How does a small antibody domain grip a surface where charged side chains sit among small hydrophobic patches? Covering a greasy group is usually favourable, but covering a charge strips away its water, and that cost has to be repaid. This was the problem posed by a site on CsaA, a putative bacterial chaperone, for a ranked series of nanobody variants. Nobody measured binding here; the structures and outcomes were all computed predictions.

The target's sequence: MTPFEAFNEVDIRIGEVVRVELNEKANKPAYKFWINFGELGEKTTSAQYTKLYSPEELVGQQVVCAVNLGSRKIAGFTSEVLMLGVDRAPGEVVYLTTERPVALGSKIF

The starting nanobody: DVQLVESGGGLVQPGGSLRLSCAASGFLDNIAAMSWFRQAPGKEREFIGAILLFSGSTYYADSEKGRFTISRDNSKNTLYLQMNSLRPEDTAVYYCAAVERRRPGLGRPRFYWGQGTLVTVSS

Predicted structure:
């Protein structure tokens, strides 16, 4: 499999954050996210975006997620997607977004 | 800049209904969500629900299922909270809030709060 073919196997979509709550059962500080992907439906994840963001400022934002990596249950909460981010410093994860709003469920290429 | 002004609070009997309004003014083109919160005396501020401006979807905290409805009048830039079957424990200051869409290169999105409107539920 070429790197280009491998990249195309990962399904990366734009979603809209609809709800954010602290994951109180997680060993490391994490939020539970509910994310609307349009026709793909609502999907969930637990992710460590607590250092730079409050839940209130995340609601309504567009985020970039891998949606086909399989589900995992983390601290009693199902992670169906990987919300893509970048460390700007240890533990300071910055999430990825679009330069302007796009249709929910839009595929990354 | 965005300004948010809540109105419609007051005294209401248990079992009653009340509709709160939040008038939004200023530059609204990049607002990602508008929300309602409340804070009862001696308690932390509590999320009630939000409307997501790109999709139009509404979301409510589990604790408020079925009694409260959020709606928006786009022509007047006004957010509403319809509260039914009010109980004494709904007594709180109710806040409207708005968050800007995050824009790369501009840091943290701005978050705007109104000054609140008091709702008292008492017989």
């Amino acid at each position: 499999m070429t790197p280009f073919e491998a990249f195309n196997e990962v399904d990366i979509r734009i979603g809209e954050v609809v709800r954010v709550e602290l994951n109180e059962k997680a060993n490391k500080p994490a939020y539970k996210f509910w994310i609307n992907f349009g026709e793909l439906g609502e999907k969930t994840t637990s992710a460590q975006y607590t250092k730079l963001y409050s839940p209130e400022e995340l609601v309504g934002q567009q985020v970039v997620c891998a949606v086909n990596l399989g589900s995992r249950k983390i601290a009693g909460f199902t992670s169906e997607v990987l919300m893509l981010g970048v460390d700007r410093a240890p533990g300071e994860v910055v999430y990825l977004t679009t330069e302007r709003p796009v249709a929910l469920g839009s595929k990354i290429f | 800049d965005v300004q948010l002004v809540e109105s419609g609070g007051g005294l209401v009997q248990p079992g009653g209904s009340l509709r709160l309004s939040c008038a939004a003014s200023g530059f609204l083109d990049n607002i990602a969500a508008m929300s309602w919160f409340r804070q009862a005396p001696g308690k932390e501020r509590e999320f009630i629900g939000a409307i997501l401006l790109f999709s139009g979807s509404t979301y409510y905290a589990d604790s408020e299922k079925g009694r409260f409805t959020i709606s928006r009048d786009n022509s007047k830039n006004t957010l509403y909270l319809q509260m039914n079957s009010l109980r004494p424990e709904d007594t709180a200051v109710y806040y409207c809030a708005a968050v800007e869409r995050r824009r790369p290169g501009l840091g943290r999105p701005r978050f705007y709060w109104g000054q609140g409107t008091l709702v008292t539920v008492s017989s």

Residues were numbered sequentially along each chain, not by an antibody scheme. Each step was made on the incumbent, the best design up to that point, and only an improvement replaced it.

We begin in CDR3 with R101D, after which recognition of the target was predicted to deteriorate. The binder's Arg101 had hydrogen-bonded to the backbone of target Glu99 and rested against target Arg100 and Pro101. The aspartate variant could not be placed reliably, but a short acid plausibly suited the neighbourhood of a glutamate poorly.

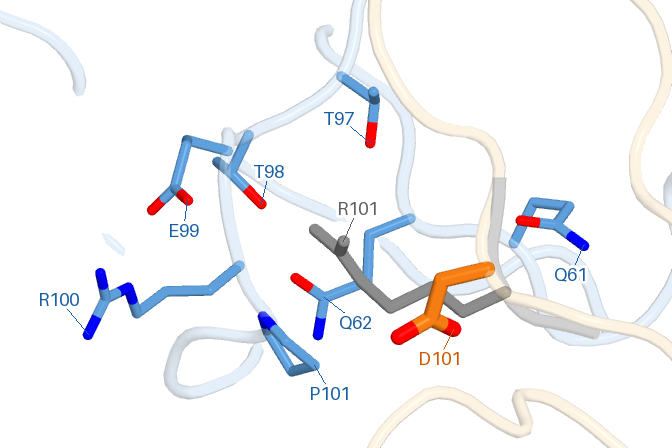
R101D near target Glu99, Arg100 and Pro101, with the old side chain in gray, the new one in orange and target residues in blue. Only one of the repeated predictions is pictured each time, with dashes for its possible hydrogen bonds; the text counts only contacts that most of the models share.

Relative to the incumbent, Y59F in CDR2 did not appreciably alter the modelled association, and it was not kept. Removing the hydroxyl removed a hydrogen bond to target Arg19, but the ring still lay against that arginine and also met target Val18. Packing apparently sufficed in this background.

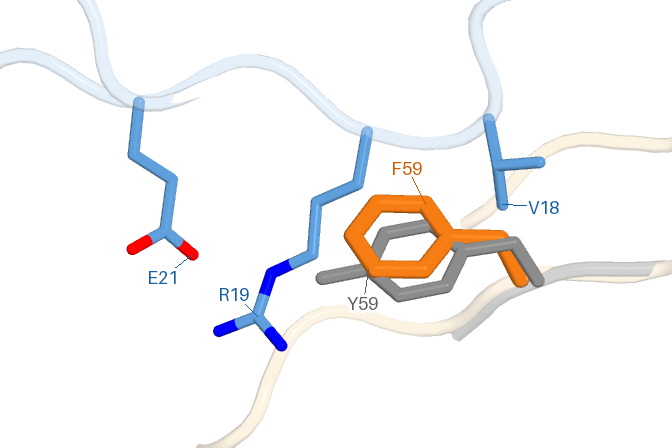
Y59F beside target Val18, Arg19 and Glu21.

The F54I/R108L variant was expected to bind more weakly than the incumbent. Phe54 in CDR2 had covered the target loop from Pro101 to Leu104, while Arg108 in CDR3 had formed a salt bridge with target Glu57. No trustworthy arrangement emerged, and the loss could not be assigned to either mutation alone.

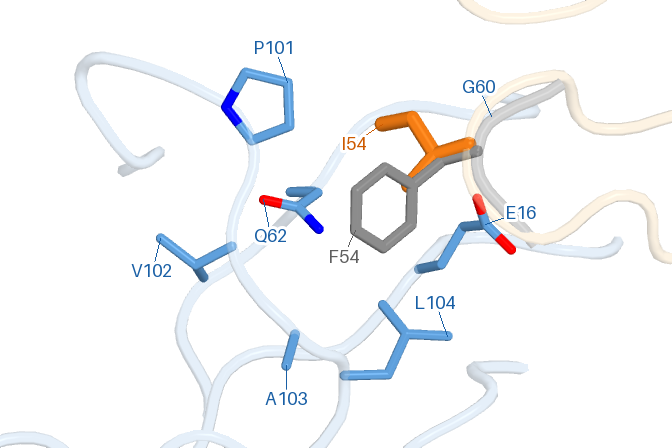
F54I against the target loop from Pro101 to Leu104.

Following V99Y/R102F, the nanobody was predicted to bind about as tightly as the incumbent, which stayed. In CDR3, Tyr99 leaned on target Glu57 as the valine had. Phe102 retained a backbone hydrogen bond to target Gln61 but gave up the arginine's contact with target Tyr95, and the binder's Pro104 came away from the target. The contacts did not reveal why these losses cost so little.

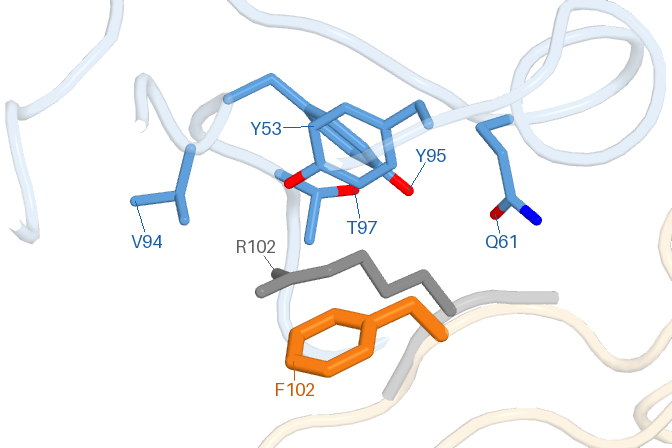
R102F among target Tyr53, Gln61 and Tyr95.

Per the model, L52K moved binding downward. Leu52 in CDR2 had sat against Glu16 and Val18 on a target strand. A lysine might in principle pair with that glutamate, but the variant had no dependable geometry. The likely trouble was a charge where the target's valine favoured a nonpolar partner.

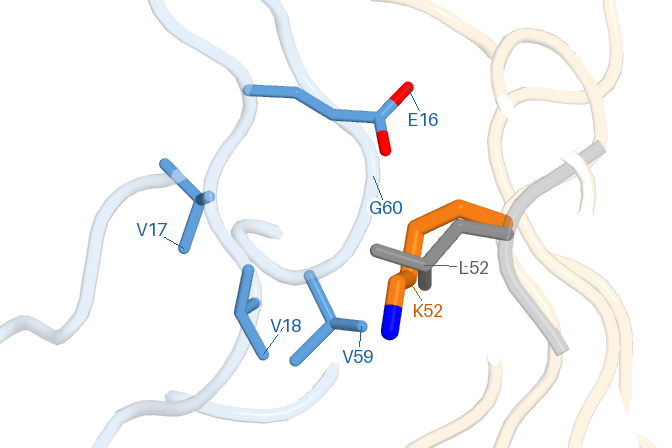
L52K facing target Glu16, Val18, Val59 and Gly60.

With S55K, also in CDR2, recognition was expected to deteriorate. The serine had hydrogen-bonded to target Glu16, whereas the lysine's placement remained uncertain. Perhaps the long side chain overshot a partner that a small hydroxyl reached neatly; opposite charges help only when the geometry allows.

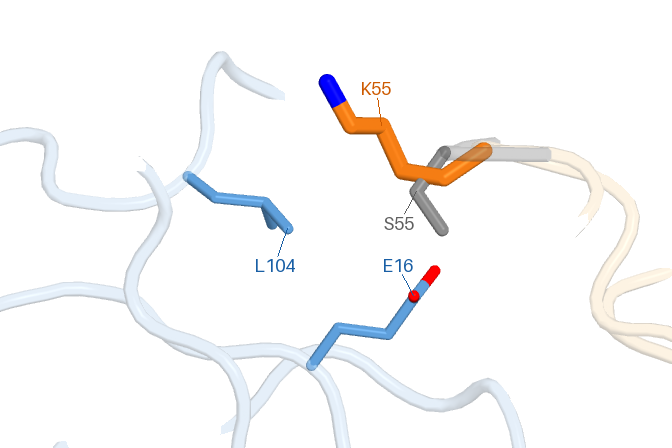
S55K near target Glu16 and Leu104.

Compared with the incumbent, R108N left the computed association about the same and was not carried forward. The asparagine only grazed target Glu57, so the original salt bridge disappeared. However, the binder's Arg102 now paired with that glutamate and hydrogen-bonded to target Tyr95, suggesting that one arginine could cover for the other.

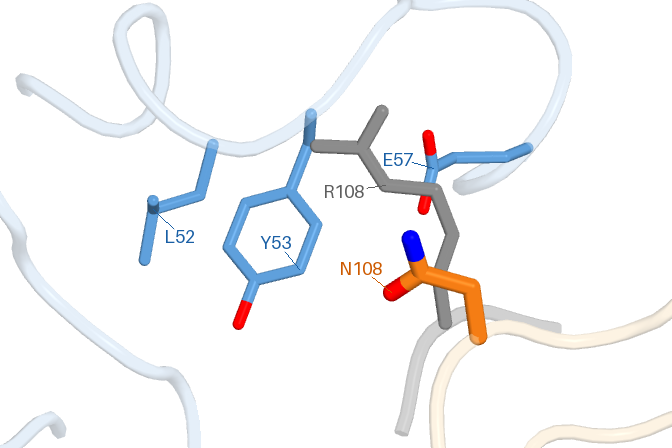
R108N beside target Leu52, Tyr53 and Glu57.

The L52F variant showed stronger predicted binding and became the incumbent. Phenylalanine kept the leucine's contacts with target Glu16 and Val18 and extended to target Val59 and Gly60, so the broad ring probably filled this patch better. Elsewhere, the binder's Arg102 gained a salt bridge to target Glu57 and a hydrogen bond to target Tyr95, while its Phe37, Phe54 and Pro104 lost some packing.

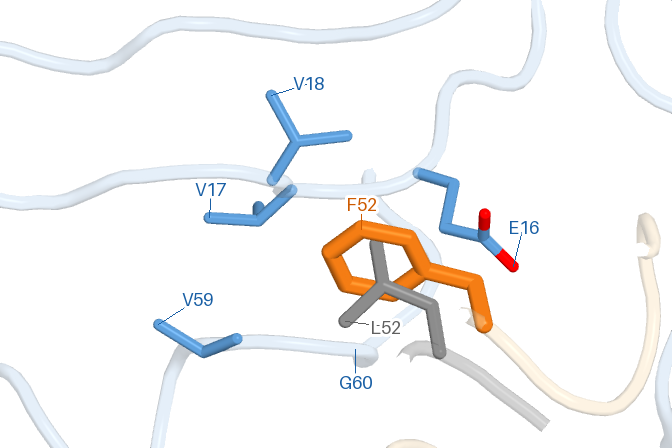
L52F with target Glu16, Val18, Val59 and Gly60.

Following A32V/R108G, the nanobody was predicted to bind far less tightly. Ala32 in CDR1 had nestled against target Gly60, and Arg108 had engaged both target Glu57 and the backbone of target Leu52. The model found no convincing fit for the variant. Valine may have crowded a close approach, or glycine may have loosened CDR3, but this step could not separate the two.

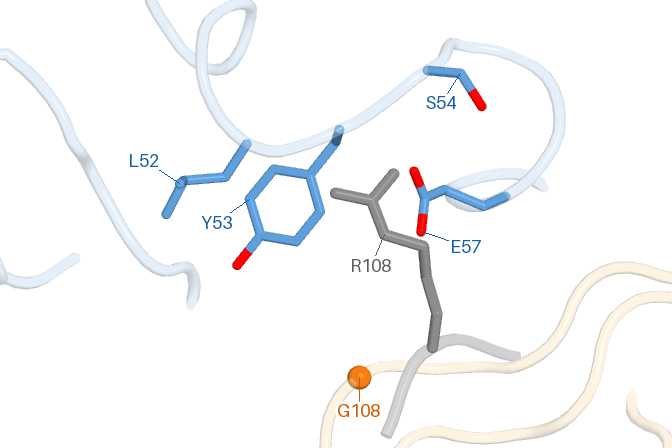
R108G near target Leu52, Tyr53, Ser54 and Glu57.

After S55Y/R102V, modelled binding moved sharply downward. The binder's Ser55 had hydrogen-bonded to target Glu16, and its Arg102 had linked target Glu57, Gln61 and Tyr95. Neither replacement could be located with confidence. Added bulk at the first position, lost polar reach at the second, or both could have been responsible.

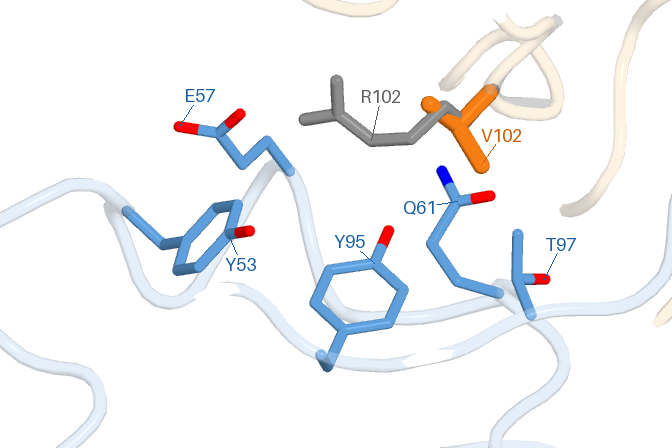
R102V among target Glu57, Gln61 and Tyr95.

When F54N was made, predicted recognition deteriorated greatly. The ring had lain on target Pro101 and Val102, and the asparagine variant yielded no reliable structure. A small polar amide was presumably a poor substitute for an aromatic face against these nonpolar residues.

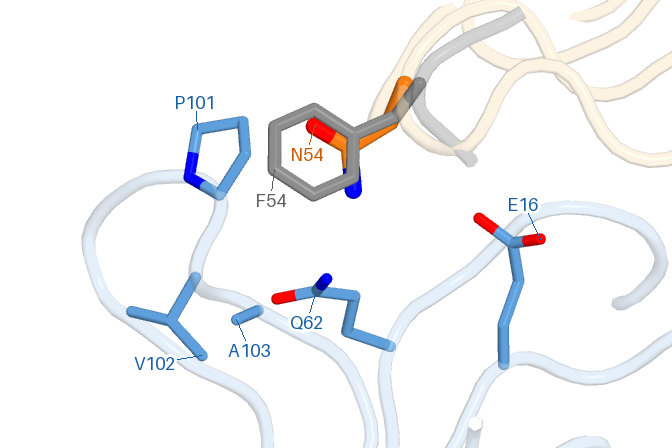
F54N beside target Pro101, Val102 and Ala103.

Relative to the incumbent, V99L greatly weakened the modelled association. The valine had only brushed target Glu56, Glu57, Val59 and Gln61, and the leucine's position was unresolved. Size alone was an unconvincing reason, since the larger tyrosine had been tolerated in an earlier double mutation. The contacts left this result unexplained.

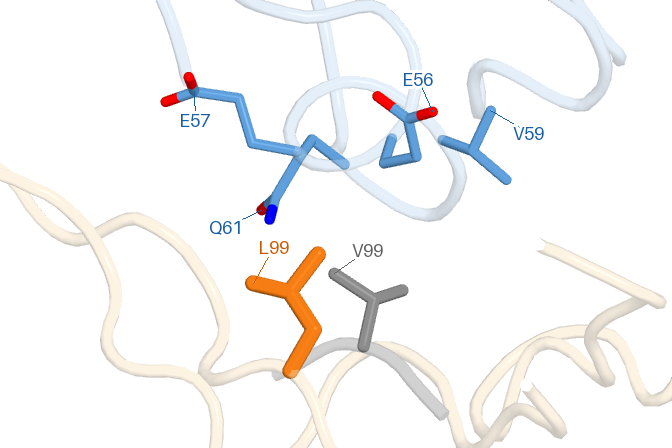
V99L near target Glu56, Glu57, Val59 and Gln61.

The A33R/F52N variant was expected to bind much more weakly. Ala33 in CDR1 had lightly touched target Val59 and Gly60, part of the patch covered by the binder's Phe52. With no credible complex to inspect, I could only infer that a bulky charge and a polar amide together suited this patch badly.

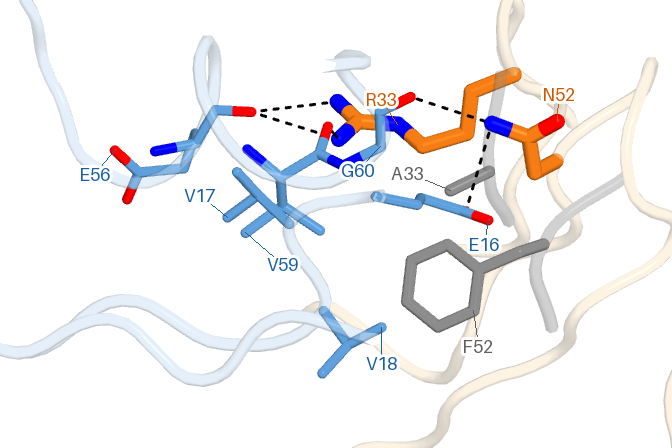
A33R/F52N around target Glu16, Val18, Val59 and Gly60.

Following Y59F, now made on the incumbent carrying Phe52, the nanobody was predicted to bind far less tightly. The tyrosine had rested on target Val18 and Arg19 and hydrogen-bonded to the latter; this time the phenylalanine could not be placed securely. The same mutation had been neutral earlier, so the hydroxyl's value seemed to depend on the background, for reasons the contacts did not show.

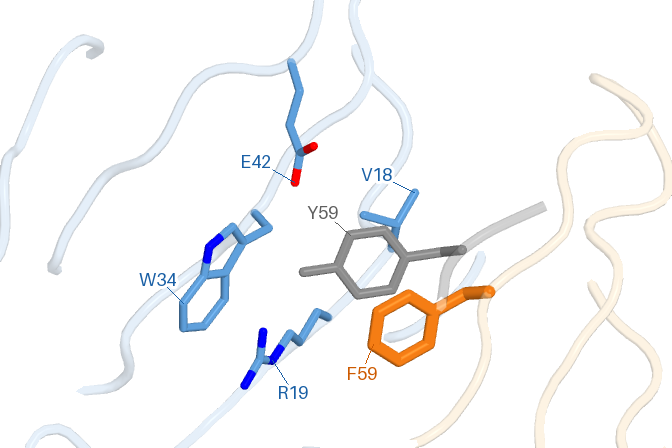
Y59F with target Val18, Arg19, Trp34 and Glu42.

Per the model, R101Y/G107L moved binding sharply upward, and both CDR3 mutations joined the incumbent. Tyr101 lay against target Pro101, as the arginine had. Gly107 had made no lasting contact, whereas Leu107 reached target Leu52 and Arg88 and formed a backbone hydrogen bond to target Tyr53. The binder's Arg102 exchanged its salt bridge and its hydrogen bond to the target Tyr95 side chain for hydrogen bonds to target Tyr53 and the Tyr95 backbone. The leucine's new foothold was an attractive explanation, but neither mutation was tried alone.

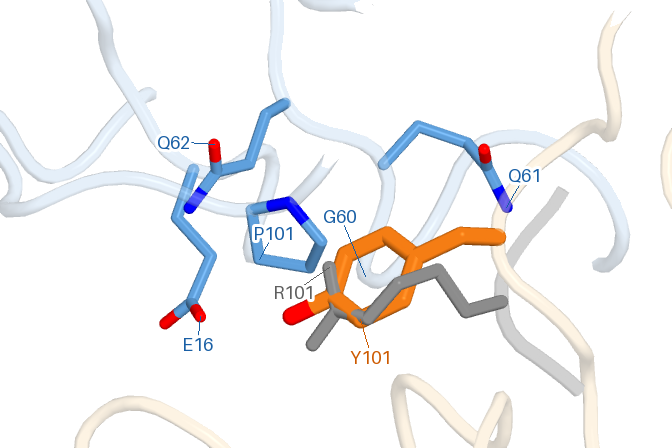
R101Y near target Gln61, Gln62 and Pro101.

With R102F made on this incumbent, recognition was predicted to deteriorate severely. The backbone hydrogen bond to target Gln61 survived, but the arginine's interactions with target Tyr53 and Tyr95 vanished, as did the contacts of the binder's Leu107. This mutation had been tolerated alongside V99Y, so the arginine may have become important as a brace for the newly engaged loop.

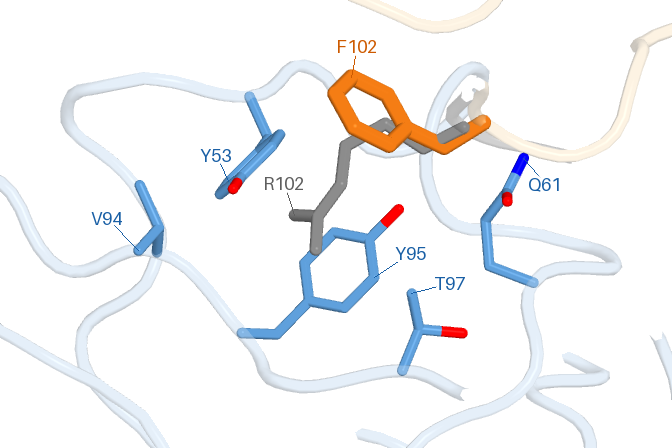
R102F beside target Tyr53, Gln61, Val94 and Tyr95.

Against the incumbent, F111L strengthened the computed association and was carried forward. In CDR3, Phe111 had touched Glu56 on a target helix, while the leucine met both Glu56 and Glu57. In the framework, Phe47 gained contact with target Arg19 and Trp113 with target Glu56. The smaller side chain perhaps let the nanobody settle closer against the glutamates' nonpolar stems.

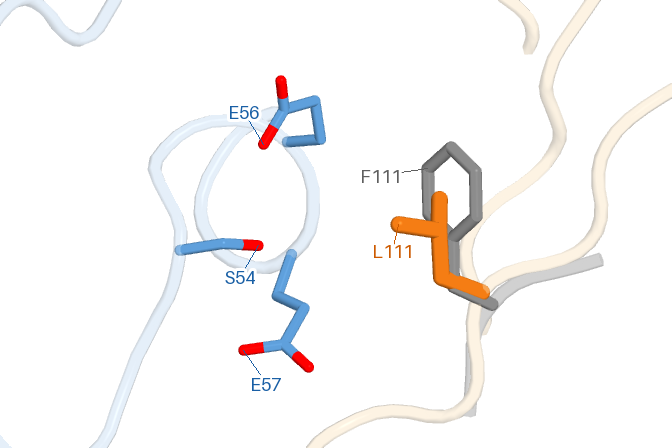
F111L facing target Ser54, Glu56 and Glu57.

The F52A/V99L variant showed far weaker predicted binding. Ala52 retained contact with target Glu16 but left target Val18, Val59 and Gly60 beyond its reach. Leu99 kept the valine's contact with target Glu57 and added target Gln61. Elsewhere, the binder's Leu107 lost its backbone hydrogen bond, and its Asp62 approached the like charge of target Glu21. Losing the ring probably hurt, but V99L had also been damaging alone.

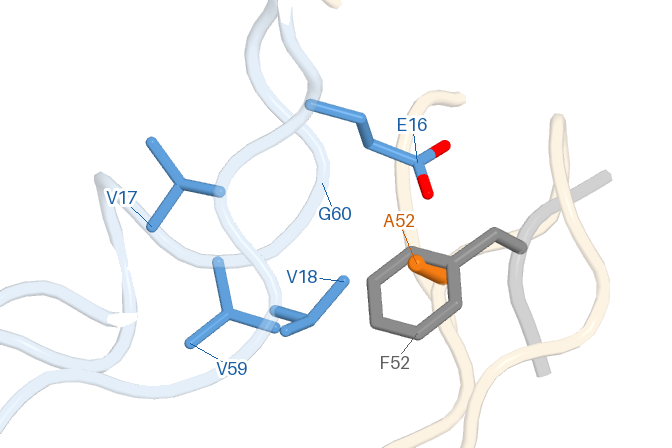
F52A with target Glu16, Val18, Val59 and Gly60.

The best design overall therefore carried L52F/R101Y/G107L/F111L. It ranked far above the start in predicted binding, and its interface was modelled with confidence.

Its sequence: DVQLVESGGGLVQPGGSLRLSCAASGFLDNIAAMSWFRQAPGKEREFIGAIFLFSGSTYYADSEKGRFTISRDNSKNTLYLQMNSLRPEDTAVYYCAAVEYRRPGLLRPRLYWGQGTLVTVSS

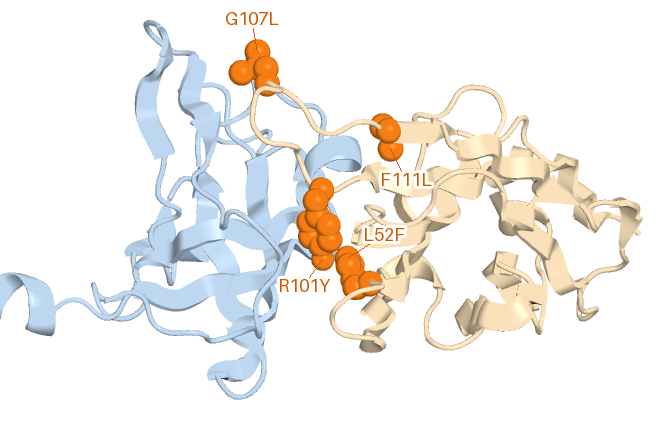
The whole final complex, with the target in pale blue, the nanobody in pale orange and the side chains that differ from the start as orange spheres.

So what did this target want from a binder? In CDR2, the predictions favoured aromatic rings on the nonpolar patches: Phe52 over target Val18, Val59 and Gly60, and Phe54 on target Pro101 and Val102. Beside them, they favoured a small hydrogen-bonding Ser55 for target Glu16, with Tyr59 the safer choice against target Val18 and Arg19.

In CDR3, they favoured Tyr101 and Leu107 as a pair, reaching target Pro101 on one side and target Leu52 and Arg88 on the other. With that pair, Arg102 supplied hydrogen bonds to target Tyr53 and Tyr95 that phenylalanine could not. Along the target's acidic helix, the preferred binder residues were Val99 and Leu111, while Arg108 provided a salt bridge that had been dispensable in the starting design.

The predictions argued against lysine at binder positions 52 and 55 despite the nearby glutamate, against aspartate at 101 or leucine at 99, and against trading the CDR2 rings for small or polar groups. Keeping the binder's Ala32 and Ala33 small looked prudent, although they were changed only in double mutations. Finally, a mutation tolerated in one background could not be assumed safe in the next.